The target is a bacterial D-aminoacyl-tRNA deacylase: MRTLVQRVTQAAVTVDSRTVGSIERGLLVFVGVGREDTVDEAEWLAKRVAGLRVFETPDGKMNLSVNEVGGSVLAVPQFTLYGECRKGMRPDFINAAPPDAARPVFDAFVDALRREKATVATGAFREHMHVTLVNDGPVTLWIERAHAASGAQAPVGVQ

The starting binder is a nanobody, numbered sequentially along its chain: QVQLVESGGGLVQAGGSLRLSCAASGSTSSIRIEGWYRQAPGKERELVAAIDIGDSYTYYADSVKGRFTISRDNAKNTVYLQMNSLKPEDTAVYYCAARDGVTKRTYWGQGTQVTVSS

Computed backbone of the complex, before any changes:
């Protein structure tokens, strides 16, 4: 599961010129779900995002989380975070989960953020979204969690 | 240049209250965030509470939530820390800090001693 996190003064998602999610100060989080991802990866990443200390204290250090500054999270589903761009000029997305498999994991990520007491707005699945934002910093972080149990599969060439 | 002057410290019994004040003077128009830090003997300075002037958000360390309240009087350029239900663990020198959003400088006060007797 992959996230691209940006610290923002504001961000919004529109679909057909209607706002479907918006925030002021907080974090814009693009979320890609991989084929092997489960609720476990979603919960781990949600805890990391909610606790991420990227807001400044009076001494100039990044010491505060989004909750500690009263900010919000805008979570946007983004399967293109699994784009393979090293093999040709057309990206492939074979490692991204299909929408029906991705939606429950994305929803688990949002639910886990809310259990961490974050205020969460969302984008829209399977829609053409326009995302607007003002990155404040800039501060941009890549956070990912691979499914650790993938090595439990049967050995190759075993009867 | 910004000068910060703390007042209101002193000796108080456990369960008591104190109100700290931090008066700012000089070129204060660009101050974006203010706060209170404390330092006990042999310990590192820690953030206690902060207030973001532009967005009116407040922060509190877990150890003081529900007992301390930070507030600001914009007309007086003064930040307050109301400290209730004081504990011996709150004993420290308390420092006011202010950060200029344009110059990125942090200004510190001289500190005021708070002593909470058991």
């Amino acid at each position: 599961m992959r996230t691209l996190v940006q610290r923002v003064t504001q961000a919004a998602v529109t679909v057909d010129s209607r706002t479907v999610g918006s925030i002021e100060r907080g974090l814009l989080v693009f979320v890609g779900v991989g084929r092997e991802d489960t609720v476990d990866e979603a919960e781990w990443l949600a805890k990391r995002v909610a606790g991420l200390r990227v807001f400044e204290t009076p001494d100039g250090k990044m010491n505060l989380s989004v909750n500690e500054v009263g900010g919000s999270v805008l979570a946007v589903p983004q399967f293109t975070l699994y784009g393979e761009c090293r093999k040709g000029m057309r990206p492939d997305f074979i490692n991204a989960a299909p929408p029906d498999a991705a939606r429950p994991v994305f929803d688990a990520f949002v639910d886990a953020l809310r259990r961490e007491k974050a205020t969460v707005a969302t984008g829209a699945f399977r829609e053409h979204m326009h995302v607007t934002l003002v990155n404040d910093g800039p501060v941009t972080l890549w956070i990912e969690r691979a499914h650790a149990a993938s090595g439990a599969q049967a050995p190759v060439g075993v009867q | 240049q910004v000068q910060l002057v703390e007042s209101g410290g002193g000796l108080v019994q456990a369960g008591g209250s104190l109100r700290l004040s931090c008066a700012a003077s000089g070129s204060t128009s660009s101050i974006r965030i203010e706060g209170w830090y404390r330092q006990a003997p042999g310990k590192e300075r820690e953030l206690v509470a902060a207030i973001d002037i532009g967005d009116s958000y407040t922060y509190y360390a877990d150890s003081v939530k529900g007992r301390f309240t930070i507030s600001r009087d914009n007309a007086k350029n003064t930040v307050y820390l109301q400290m209730n239900s004081l504990k011996p663990e709150d004993t420290a020198v308390y420092y006011c800090a202010a950060r200029d959003g344009v110059t990125k400088r942090t200004y510190w006060g001289q500190g005021t001693q708070v002593t909470v007797s058991s």

All structures here are computed, and every statement about binding is a prediction from a modeled interface rather than a measurement.

What does A50H do in the binder's CDR2? Predicted affinity falls sharply. Ala50 rests against the target's Pro58, and with histidine there the model finds no reliable binding arrangement. The likely reason is that a spot suited to a methyl group has no room for a ring.

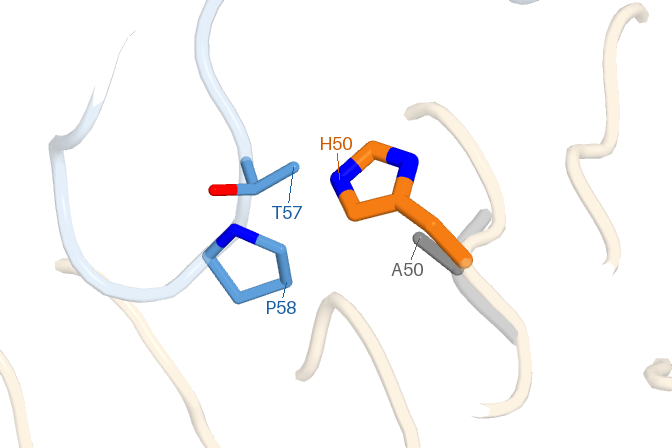
A50H is overlaid on the parent's pose near target Thr57 and Pro58, with the old side chain gray, the new one orange and target residues blue. Throughout, dashed lines are the polar contacts of just the one model drawn; only those that persist from model to model count as bonds in the text.

How does T106L, in CDR3, compare with the starting design? It is predicted to weaken binding greatly. Binder Thr106 hydrogen-bonds to the backbone of target Pro58 and leans on Asp59, whereas the variant cannot be placed with confidence. Leucine is larger and has no hydroxyl, so it probably fits this polar spot poorly.

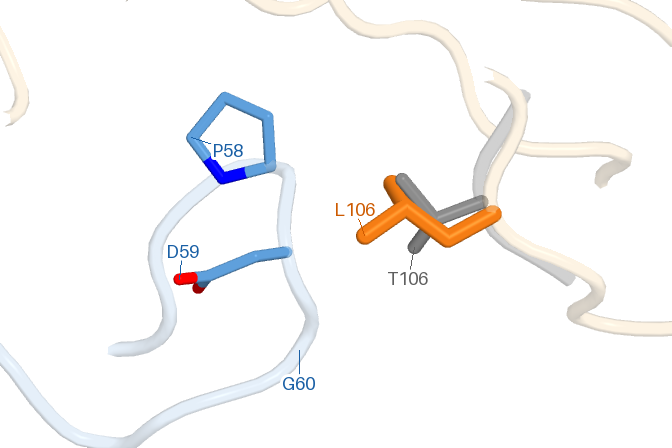
T106L is overlaid on the parent's pose beside target Pro58, Asp59 and Gly60.

What happens when Y59L in CDR2 is combined with T106N? Predicted affinity is far lower, and the pose becomes uncertain. Binder Tyr59 lies against target Leu64 and Glu68, which leucine may cover less well. Asparagine can form hydrogen bonds, but with a different geometry from Thr106. Either mutation could be responsible.

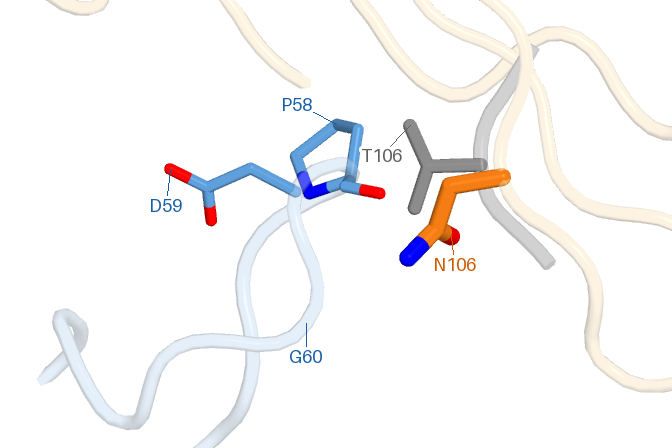
T106N is overlaid on the parent's pose next to target Pro58, Asp59 and Gly60.

What follows from D52W in CDR2? Predicted affinity rises, and this variant becomes the parent. Binder Asp52 formed a salt bridge with target Arg25; tryptophan instead lies across Arg25, Leu64 and Val69. Covering this largely nonpolar patch seems to outweigh losing the charge pair, along with the contacts of binder Tyr57 with Val69 and binder Arg99 with Gly60.

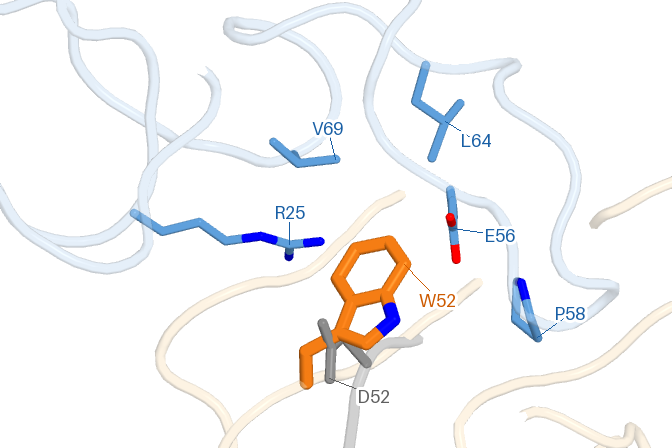
D52W is shown among target Arg25, Glu56, Pro58, Leu64 and Val69.

With Trp52 in place, how does A50N fare? It is predicted to destabilize the complex severely. The binder's Ala50 touched target Pro58, and asparagine leaves no dependable pose. Like histidine, it is bigger and more polar than alanine, which suggests a tight, nonpolar fit against the proline.

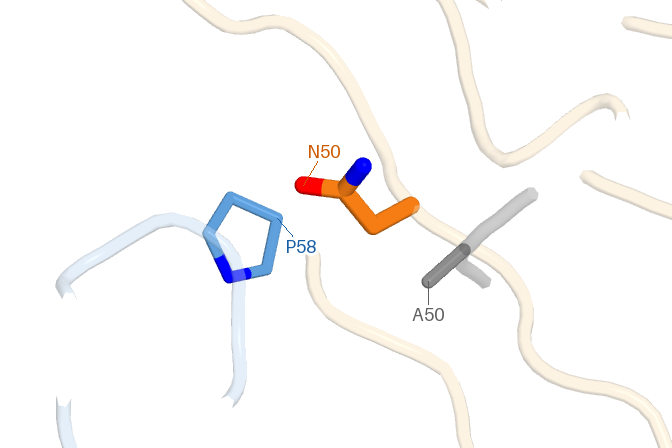
A50N is shown beside target Pro58.

What is the effect of Y57D, also in CDR2? Predicted affinity is lower. Binder Tyr57 hydrogen-bonded to the backbone of target Arg25 and nestled against Arg25 and Gly70. Aspartate exchanges these contacts for a salt bridge with Arg25, which apparently cannot make up for the surface a longer side chain covers.

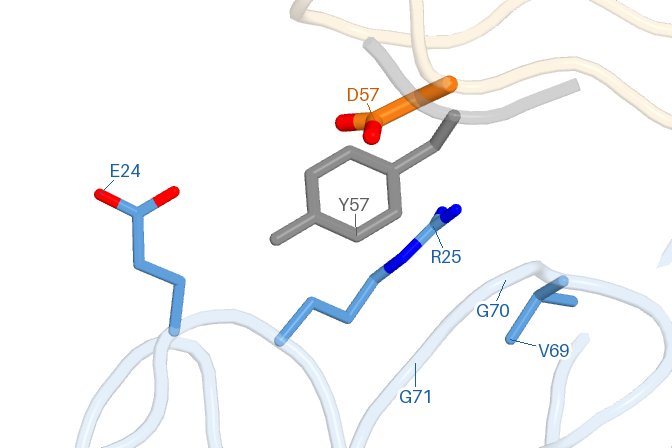
Y57D is shown with target Glu24, Arg25, Val69 and Gly70.

What about R99T in CDR3? Predicted affinity falls steeply, and no trustworthy pose emerges. Binder Arg99 pairs with target Glu56 and lies along Pro58. Threonine is short and uncharged, so it presumably supplies neither the reach nor the salt bridge.

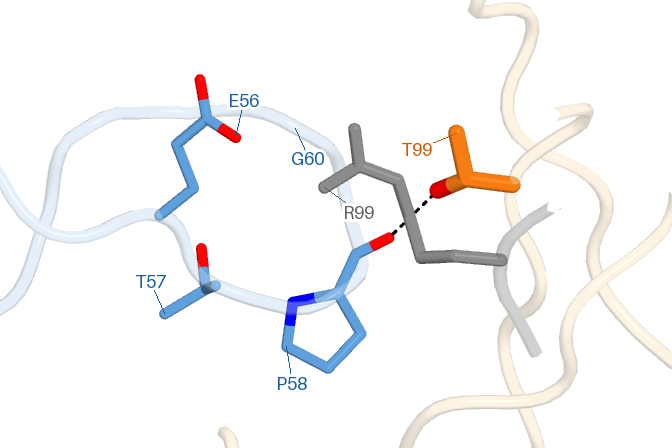
R99T is shown near target Glu56, Thr57, Pro58 and Gly60.

How does the complex respond to W52I? The mutation is predicted to weaken binding drastically. Binder Trp52 spans target Arg25, Leu64 and Val69, while the isoleucine variant has no convincing placement. Being hydrophobic is evidently not enough, and the broad, flat ring may be what suits this patch.

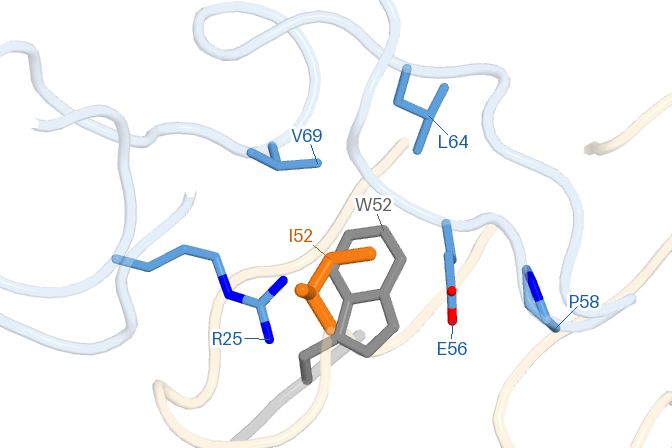
W52I is shown with target Arg25, Leu64 and Val69.

What does G54R bring to CDR2? It is predicted to strengthen binding and is carried forward. Binder Gly54 had no consistent contact, whereas arginine lies against target Arg25 despite their matching charges. Elsewhere, binder Leu47 gains target Leu64, Trp52 shifts from Arg25 toward Thr57 and Pro58, and Tyr57 lets go of Arg25. The gain may come from this resettling as much as from the arginine's own contact.

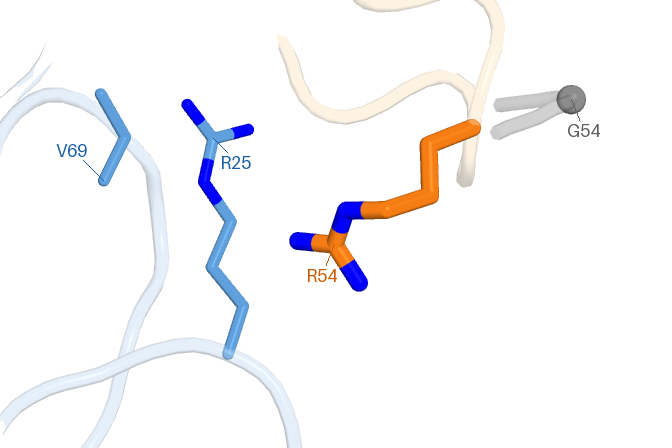
G54R is shown next to target Arg25 and Val69.

Where does R99K leave this parent? Predicted affinity is much lower. Lysine keeps the salt bridge with target Glu56 but loses arginine's contact with Gly60, and the contacts that binder Leu47 and Trp52 had just gained disappear. Together with the threonine result, this suggests that arginine's length and flat guanidinium group matter beyond its charge.

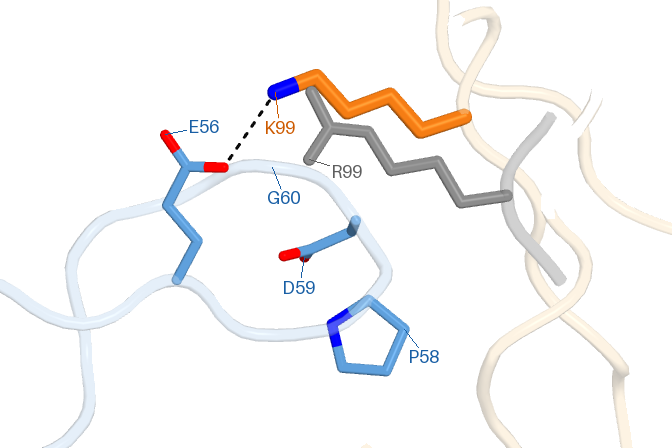
R99K is shown with target Glu56, Pro58, Asp59 and Gly60.

What comes of pairing G35E in CDR1 with R54K? The pair is predicted to destabilize the complex heavily, leaving the pose unresolved. Binder Gly35 only grazes target Pro58, so glutamate may crowd that area, while lysine may not lie against target Arg25 as Arg54 does. The two effects cannot be separated.

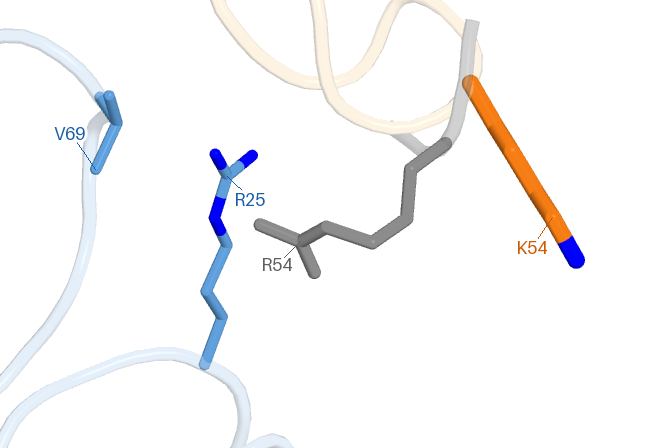
R54K is overlaid on the parent's pose near target Arg25 and Val69.

How does Y57R compare? Predicted affinity is about the same, so the parent keeps tyrosine. Here binder Tyr57 hydrogen-bonds to the backbone of target Asn67 and touches Val69 and Gly70. Arginine touches Gly70 and bonds to its backbone instead, while binder Trp52 loses Thr57 and Pro58. Unlike aspartate, both residues seem long enough to reach this stretch of the target.

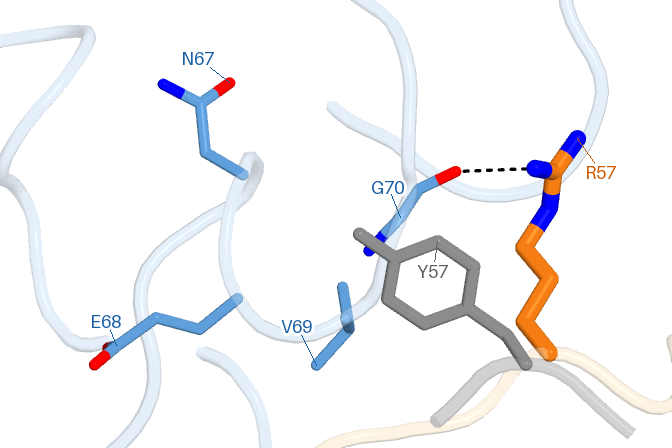
Y57R is shown beside target Asn67, Glu68, Val69 and Gly70.

What do I33L and E34Q do together in CDR1? Predicted affinity rises substantially, making this variant the parent. Binder Ile33 had no lasting contact in the previous parent, but leucine settles on target Thr57 and Pro58. Gln34 only brushes Pro58, which Glu34 had pressed against.

Binder Arg54 now forms a salt bridge with target Glu24, Arg99 regains Pro58, Trp52 returns from Thr57 and Pro58 to Arg25, and Leu47 leaves Leu64. Leucine's shape and the removal of a negative charge near an acidic loop could both help, but neither mutation is tested alone.

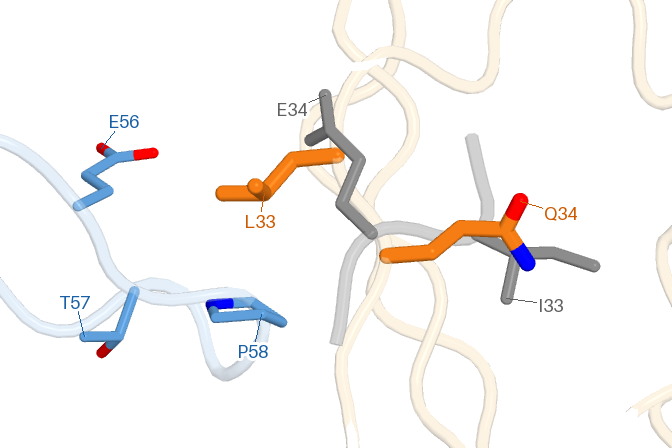
I33L and E34Q are shown with target Glu56, Thr57 and Pro58, with the old binder overlaid on the new pose.

What does the reversion W52D do in this setting? Predicted affinity drops a long way. Aspartate touches target Arg25 and restores that salt bridge, but gives up Leu64 and Val69. Binder Leu47 also loses Pro58 and Arg54 loses Glu24, and new contacts from Leu33 and Tyr57 do not appear to compensate. This again points to the value of tryptophan's broad coverage.

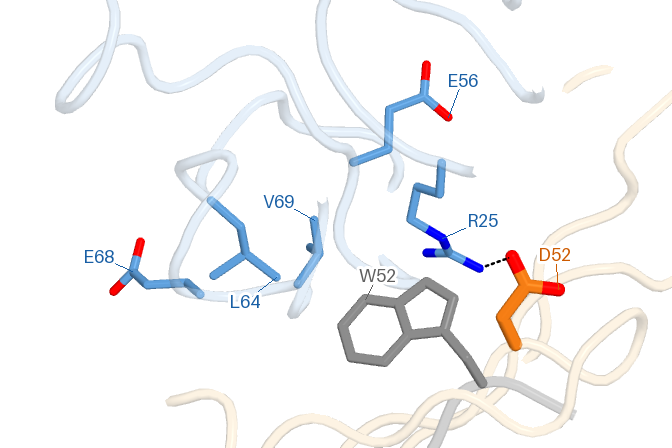
W52D is shown with target Arg25, Leu64, Glu68 and Val69.

And if Q34E and R54G are made together? They are predicted to weaken binding greatly, so the parent stays. Binder residue 34 hardly meets target Pro58 in either form. Gly54 cannot keep the salt bridge with target Glu24, and binder Tyr57 loses its bond to the Asn67 backbone. The missing arginine is a plausible cause, consistent with G54R earlier, but the restored negative charge may also contribute.

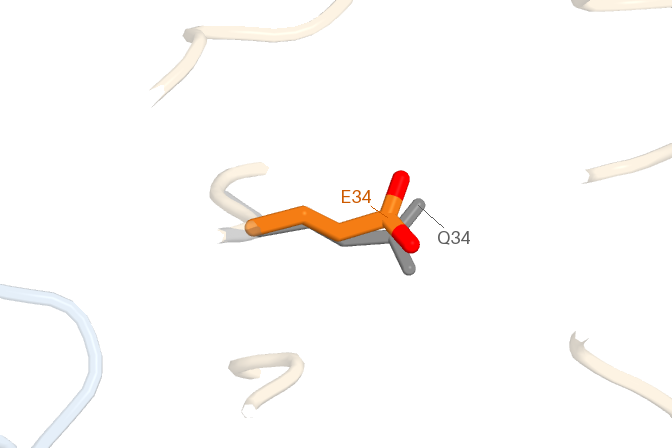
Q34E is shown with no target residue close enough to be drawn.

The best design overall carries I33L, E34Q, D52W and G54R, with a confidently modeled interface and a predicted affinity far higher than at the start: QVQLVESGGGLVQAGGSLRLSCAASGSTSSIRLQGWYRQAPGKERELVAAIWIRDSYTYYADSVKGRFTISRDNAKNTVYLQMNSLKPEDTAVYYCAARDGVTKRTYWGQGTQVTVSS

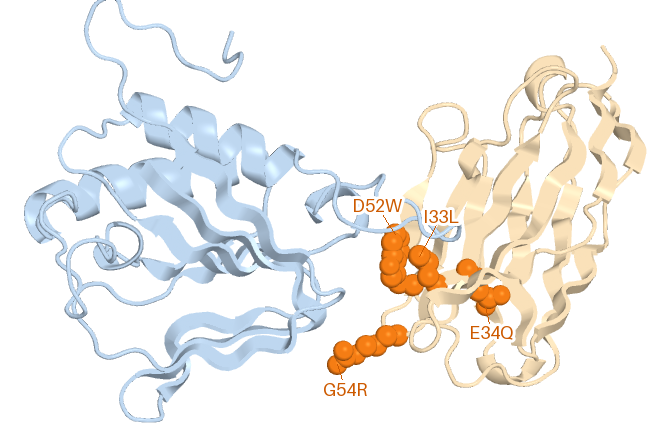
The final complex shows the target in pale blue, the binder in pale orange and the side chains that differ from the start as orange spheres.

The predictions favor a binder that closely surrounds the target's loop from Glu56 to Gly60, especially Pro58. That means a small Ala50, Arg99 to pair with Glu56, and Thr106 to bond to the Pro58 backbone. Leu33 with Gln34 is favored as a pair. Framework residues Tyr37, Leu47 and Trp108 also hold this loop, though they are never varied.

Beside the loop, the predictions favor binder Trp52 across target Arg25, Leu64 and Val69, with Tyr59 retained against Leu64 and Glu68. Binder position 57 suits a long side chain that can hydrogen-bond to backbone, such as tyrosine or arginine. At the edge, binder Arg54 and Asp55 complement target Glu24 and Arg25.

The changes to avoid in the binder are larger polar residues at 50, leucine at 106, lysine or threonine at 99, and isoleucine at 52. Trading aromatic coverage at 52 or 57 for an aspartate salt bridge with target Arg25 is also predicted to lower affinity.